A binder for this site on the Planctomycetota sigma 54 modulation protein (S30EA ribosomal protein) has to satisfy a chemically mixed β-sheet. The edge of the sheet offers backbone hydrogen bonds, while its face sets aliphatic side chains among polar and charged ones, which are costly to bury without a partner.

Target sequence: MQVQIACRHGSLRPDVQEAVVRKAEKLLTYFERVTAINLAFDLAADLVKCEILVDAEHKHNFVAHGEGPDGQTSFDQALHRMEQQVKRYKEKVQDHRRDRPLGQLAGEAEPSD

The starting design is a 63-residue minibinder that pairs a short strand with that edge and lays two helices across the face.

Starting sequence: QNVTVVDEEEFFDRLLQQFARAPRAGDRERVRNYRRVLERFADYYGDDKYEEILEEFLRRYER

Backbone model:
Amino acid sequence: MQVQIACRHGSLRPDVQEAVVRKAEKLLTYFERVTAINLAFDLAADLVKCEILVDAEHKHNFVAHGEGPDGQTSFDQALHRMEQQVKRYKEKVQDHRRDRPLGQLAGEAEPSD
Amino acid sequence: QNVTVVDEEEFFDRLLQQFARAPRAGDRERVRNYRRVLERFADYYGDDKYEEILEEFLRRYER
């Protein structure tokens, strides 16, 4: 499985690219069957944007958008949004298998733990 | 892990290939997600060529 990165209006600094790669690698540990991770950055002067597109098993895919003053900030926002989508996907898969009665216990105020 | 940095044209081509290779199990959401990423590249380029290719691709799969 590979991570692809494309940048417009510049390039990521090597240390930022390394940090992004390390964090994208965490996505591999959250997903059981990831086939592709695609990162697109727009390094425009005033607002940096990042799109993350992930393909996973069952033809599911996830897309998330982030914005910020630099590449790392925009990626971190997109990654956080991606992680929330993954959490919802996994809850649906688990609920379907167990018929678990989900009240308001799951996921309302838990962004990271 | 293998990380590949590609230019925008190659990124666009690879996304189209990734989409076309996956089995299409009625994946309207997947089409919309790929469209969103591809549109940002076409918009940023201002290149009608990418927009034409993207529109033709989406007409085939969104219809």

All structures and effects described here are computed predictions for the interface, not measurements. Residues belong to the binder unless marked as the target's, and each round is made from, and compared with, the best design so far, called the baseline.

Round 1, Val3→Gly + Leu15→Ala + Arg30→Asn + Asn33→Asp, is computed to be strongly unfavorable. No reliable pose emerges. In the baseline, Val3 rests on target Val21, Leu15 on target Asn38, and Arg30 forms a salt bridge with target Asp55, while Asn33 hydrogen-bonds to target Asn61. Disturbing all of these together probably costs too much.

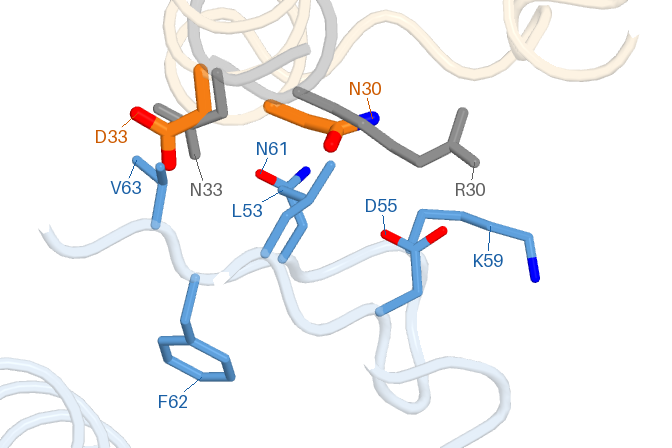
Asn33→Asp and Arg30→Asn are laid onto the earlier pose near target Asp55, Asn61 and Val63, with old side chains gray, new ones orange and target residues blue. These views use one predicted model apiece and draw its polar contacts as dashes; the text counts only contacts that most of the models share.

Round 2 makes Asn2→Tyr + Phe41→Met, and predicted binding is about unchanged, so the baseline stays. Position 2 keeps its backbone hydrogen bond to target Val3, which needs no particular side chain. Met41 still covers target Ala40, though it loses target Ala6.

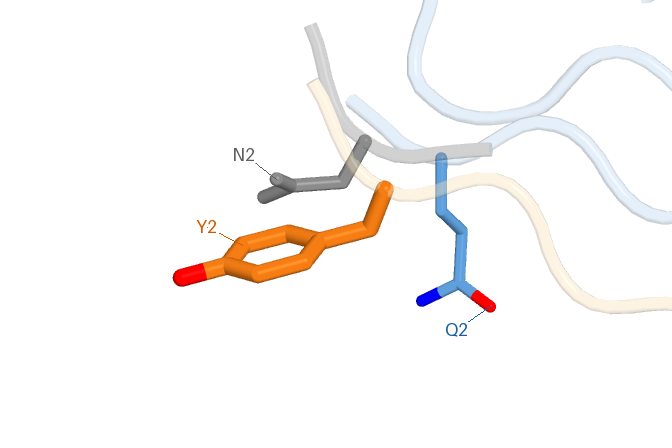
Asn2→Tyr is shown beside target Gln2.

In round 3, Val3→Ile + Glu8→Tyr + Phe11→Arg + Tyr44→Trp makes predicted binding much weaker. The binder cannot be placed with confidence. Phe11 ordinarily spans target Gln4, Ala6, Asn38, Leu39 and Ala40, and burying a charge there is a plausible cause, although the other mutations may contribute.

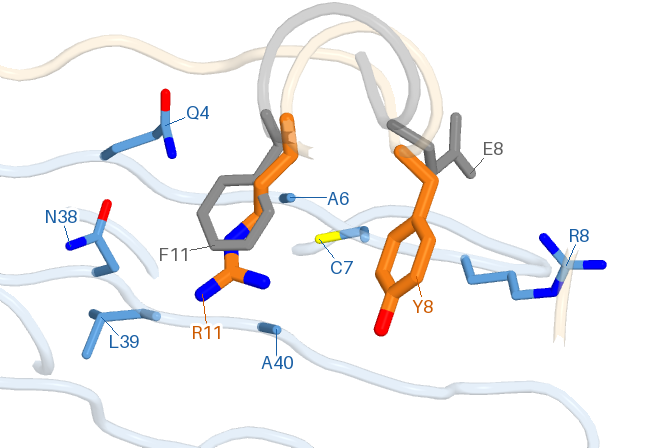
Phe11→Arg and Glu8→Tyr appear with target Ala6, Arg8, Asn38 and Ala40.

Round 4, Gln18→Glu + Asn33→Ile, is heavily disfavored by the calculation. The original amides hydrogen-bond to target Asn38 and Asn61, respectively. Glutamate cannot donate such a bond and isoleucine has no polar side-chain group, which may explain the loss, but there is no dependable pose to check.

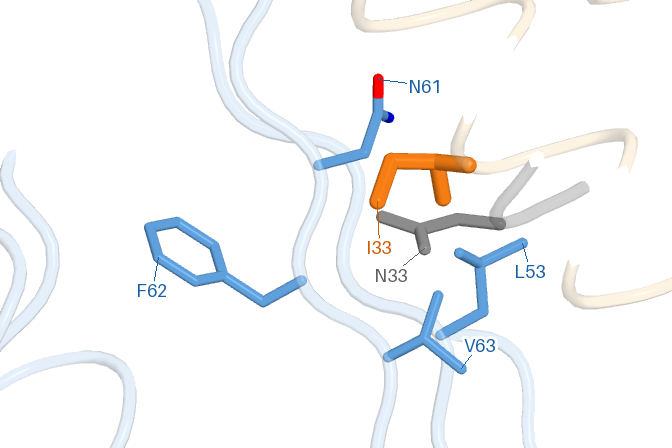
Asn33→Ile is shown near target Leu53, Asn61 and Val63.

With Glu8→Leu + Asn33→Gln + Arg40→Gly + Asp43→Ala in round 5, predicted binding is weaker. The pose is uncertain. Glycine removes the Arg40 salt bridge to target Glu51 and may loosen the second helix, while the longer Gln33 could miss target Asn61.

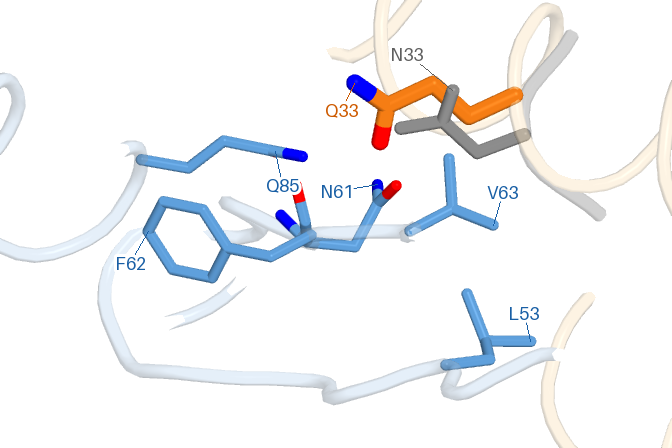
Asn33→Gln is laid onto the earlier pose near target Asn61, Val63 and Gln85.

Round 6 pairs Asn2→Leu + Gln18→Gly and is computed to be unfavorable. It yields no trustworthy complex. Because position 2 binds through its backbone and has accepted tyrosine, suspicion falls on Gly18, which cannot keep the side-chain bond to target Asn38 and suits a helix poorly.

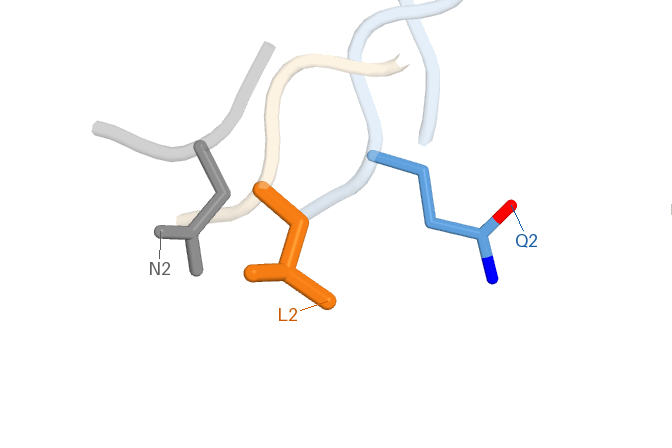
Asn2→Leu appears beside target Gln2.

The calculation disfavors round 7, Val6→Trp + Tyr45→His. In the baseline, Val6 pairs its backbone with target Ile5 and Tyr45 only grazes target Arg8. A bulky indole might upset the strand pairing, but the variant's placement is too uncertain to tell.

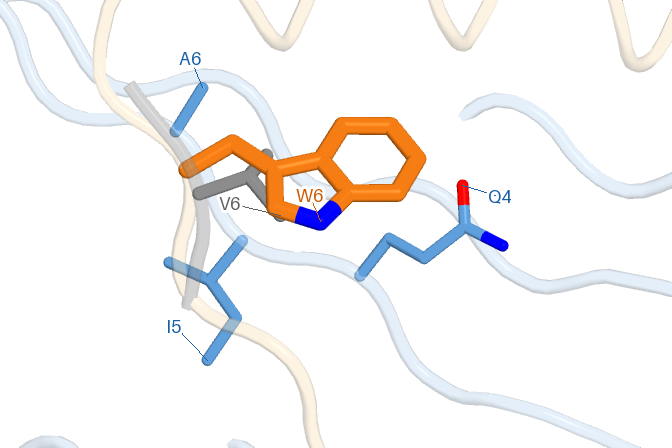
Val6→Trp is shown with target Gln4, Ile5 and Ala6.

Round 8 makes Gln1→Ser + Thr4→Arg, and predicted binding is stronger. Arg4 keeps the backbone bonds to target Val3 and Ile5, and its long side chain adds a hydrogen bond to target Gln2. Ser1, like the glutamine, only brushes target Glu25. Elsewhere, Arg40 and Phe41 gain contact with target Arg8, so the benefit may be distributed. Both mutations enter the baseline.

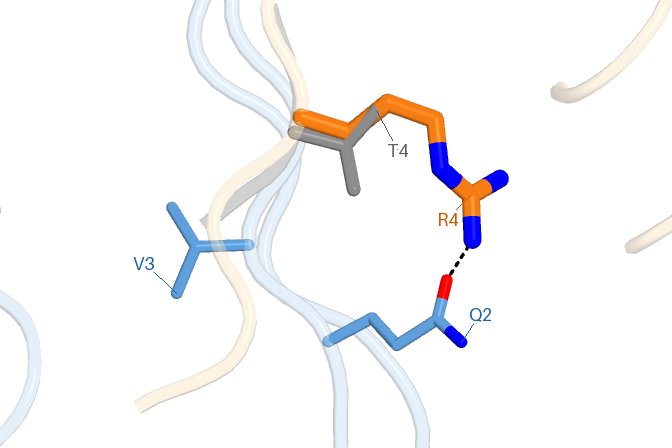
Thr4→Arg is shown with target Gln2 and Val3.

Round 9, Asn33→Glu + Val37→Ser, is computed to be unfavorable. Ser37 trades packing on target Leu53 for a hydrogen bond to target Glu51 and contact with target Val63, while Glu33 loses the bond to target Asn61. The binder shifts, and Arg30 gives up its salt bridge to target Asp55. These losses seem to outweigh the gains.

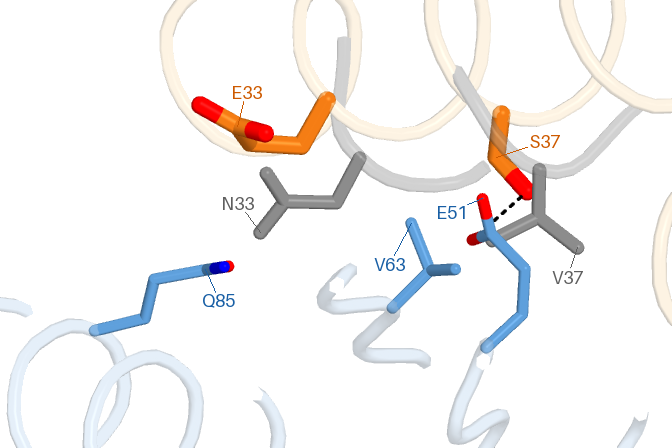
Asn33→Glu and Val37→Ser appear near target Glu51, Val63 and Gln85, with the old binder laid onto the new pose.

In round 10, Val37→Ser + Phe41→Val + Tyr44→Met + Tyr45→Phe makes predicted binding much stronger. The tyrosines of the second helix hardly engage the target in the baseline. Met44 now lies against target Ala40, Phe41, Asp42 and Lys49, Phe45 covers target Ala40, and both backbones hydrogen-bond to target Arg8. Ser37 again bonds to target Glu51. The smaller Val41 may let the helix settle against the sheet, but no mutation is isolated. All four carry forward.

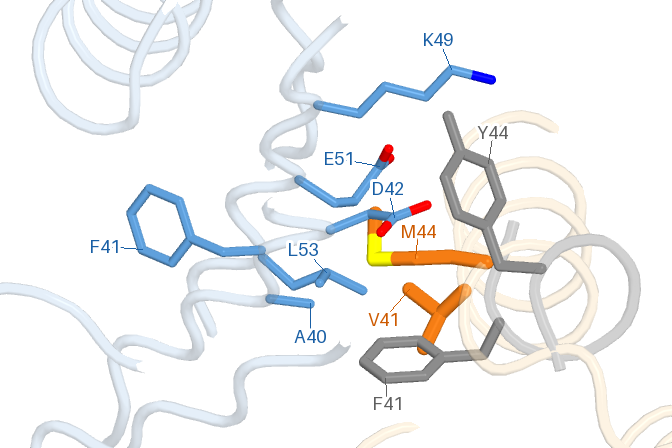
Tyr44→Met and Phe41→Val appear near target Ala40, Asp42, Lys49 and Glu51, with the old binder laid onto the new pose.

Round 11, Leu15→Phe + Phe45→Gln, is strongly disfavored by the calculation. No convincing pose remains. An aromatic ring may crowd the spot where Leu15 meets target Asn38 and Leu53, and glutamine is probably a poorer cover for target Ala40.

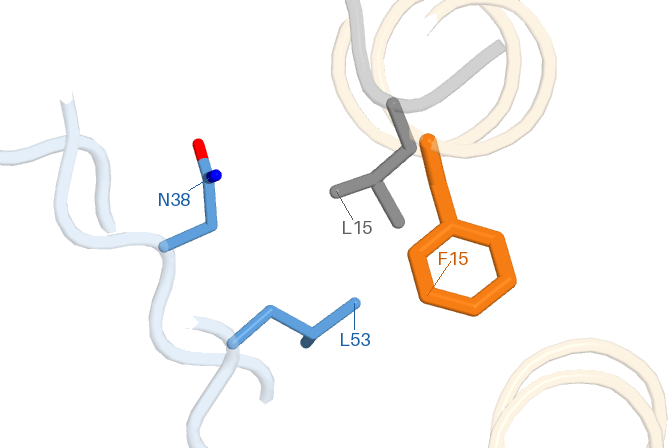
Leu15→Phe is shown with target Asn38 and Leu53.

For Glu8→Asn + Leu15→Arg in round 12, predicted binding is weaker. Arg15 keeps contact with target Leu53, leaves target Asn38 and forms a salt bridge with target Glu51. Arg40 loses its own bridge to that glutamate, so the new pair apparently just displaces an existing one. Position 8 stays peripheral.

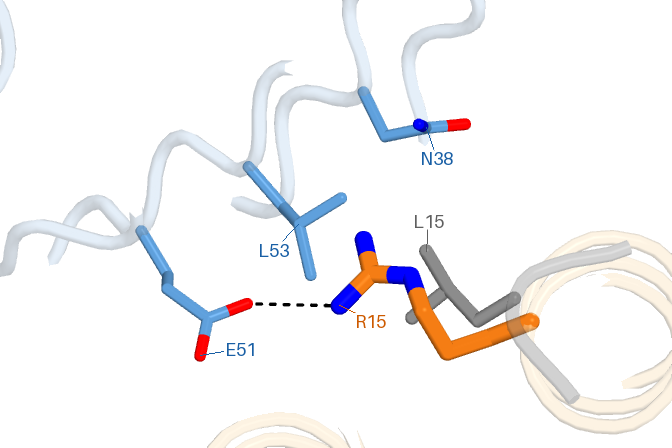
Leu15→Arg appears with target Asn38, Glu51 and Leu53.

Round 13, Ala22→Ile + Asn33→Glu, is favored by the calculation. Ile22 reaches from the loop between the helices to target Asn61, where alanine has no steady contact, and Asn2 gains a backbone bond to target Met1. Position 33 only skims target Val63 before and after, so unlike in round 9, glutamate costs no hydrogen bond. Both mutations join the baseline.

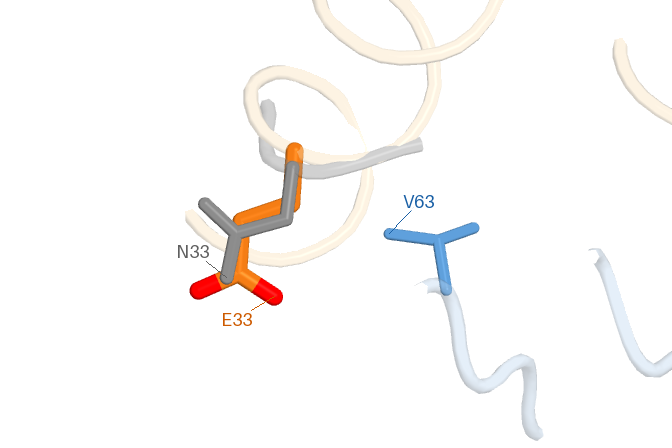
Asn33→Glu is shown beside target Val63.

Round 14 combines Glu8→Gln + Ile22→Tyr + Tyr34→Ala + Arg40→Glu and is computed to be unfavorable. Tyr22 finds hydrogen bonds to the backbone of target Lys59 and His60. However, Ala34 abandons target Leu53, Asn61 and Val63, and Glu40 replaces the salt bridge to target Glu51 with a like charge. The lost packing and repulsion probably dominate.

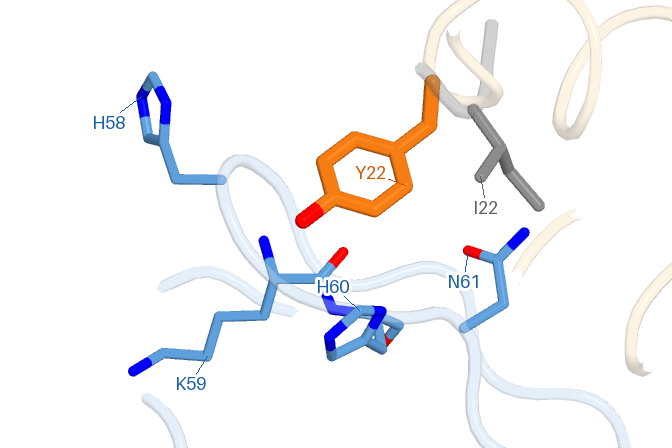
Ile22→Tyr appears with target His58, Lys59, His60 and Asn61.

With Glu8→Pro + Asp47→Leu in round 15, predicted binding is weaker. Both acids lie in glancing contact with target Arg8, whereas Pro8 grazes target Ala6 and Cys7 and Leu47 has no steady partner. Less charge attraction could contribute, as could the lost hydrogen bond from Arg40 to target His65.

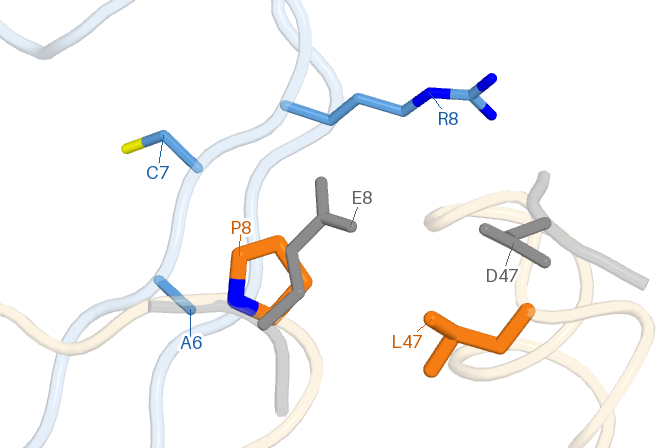
Glu8→Pro and Asp47→Leu are shown with target Ala6, Cys7 and Arg8.

Round 16, Glu8→Pro + Glu62→Ala, is computed to be roughly neutral and is not kept. Pro8 makes the same light contacts as before, and position 62, in the third helix, has no steady target contact. This points to Asp47→Leu as the likelier liability in round 15.

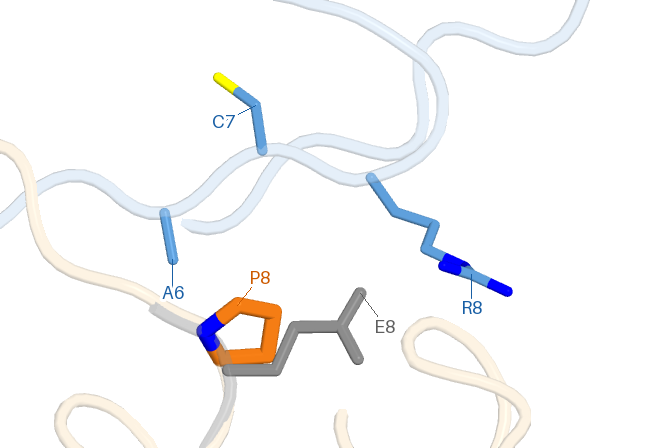
Glu8→Pro appears near target Ala6, Cys7 and Arg8.

Round 17 makes Arg4→Lys + Arg14→Gly, leaving predicted binding about the same and the baseline in place. Lys4 preserves the strand pairing. Gly14 loses the hydrogen bond and packing with target Gln4, perhaps offset by a new salt bridge from Glu8 to target Arg8.

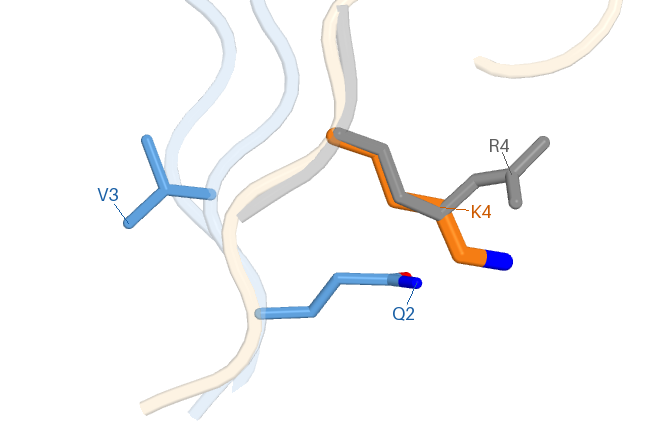
Arg4→Lys is shown with target Gln2 and Val3.

The best design overall comes from round 13 and also carries the mutations of rounds 8 and 10. Its interface is confidently modelled, and its predicted binding is much stronger than at the start.

Final sequence: SNVRVVDEEEFFDRLLQQFARIPRAGDRERVREYRRSLERVADMFGDDKYEEILEEFLRRYER

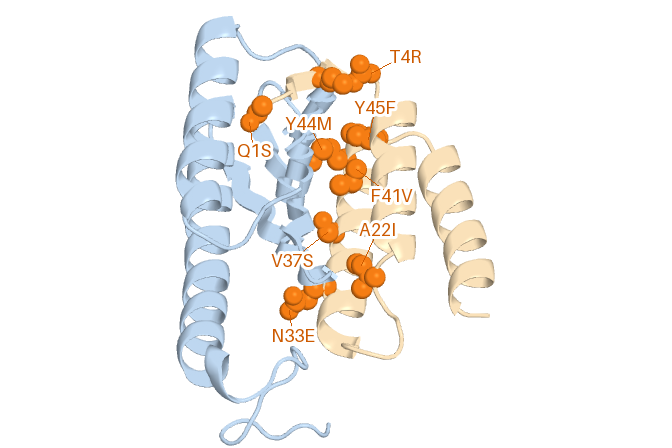
The whole final complex shows the target in pale blue and the binder in pale orange, with side chains that differ from the start as orange spheres.

The predictions favor a binder whose positions 2, 4 and 6 pair backbones with target Met1, Val3 and Ile5, with a long basic side chain at 4. On the first helix, they favor aromatic Phe11 over target Ala6 and Ala40, aliphatic Leu15 against target Leu53, and the Gln18 amide at target Asn38. Ile22 and Tyr34 supply packing around target Asn61. Along the second helix, the preferred combination has a small hydroxyl at 37 and a cation at 40 for target Glu51, a compact residue at 41, and hydrophobic Met44 and Phe45 over target Ala40, their backbones bonded to target Arg8.

The warnings are inferences from grouped mutations. The calculation disfavors designs with a charge at 11 or 15, extra bulk at 6 or 15, no amide at 18, a truncated side chain at 34, glycine or an acid at 40, or no acid at 47. Context matters too: Ser37 and Glu33 are disfavored together in one background, yet both belong to the design with the strongest predicted binding.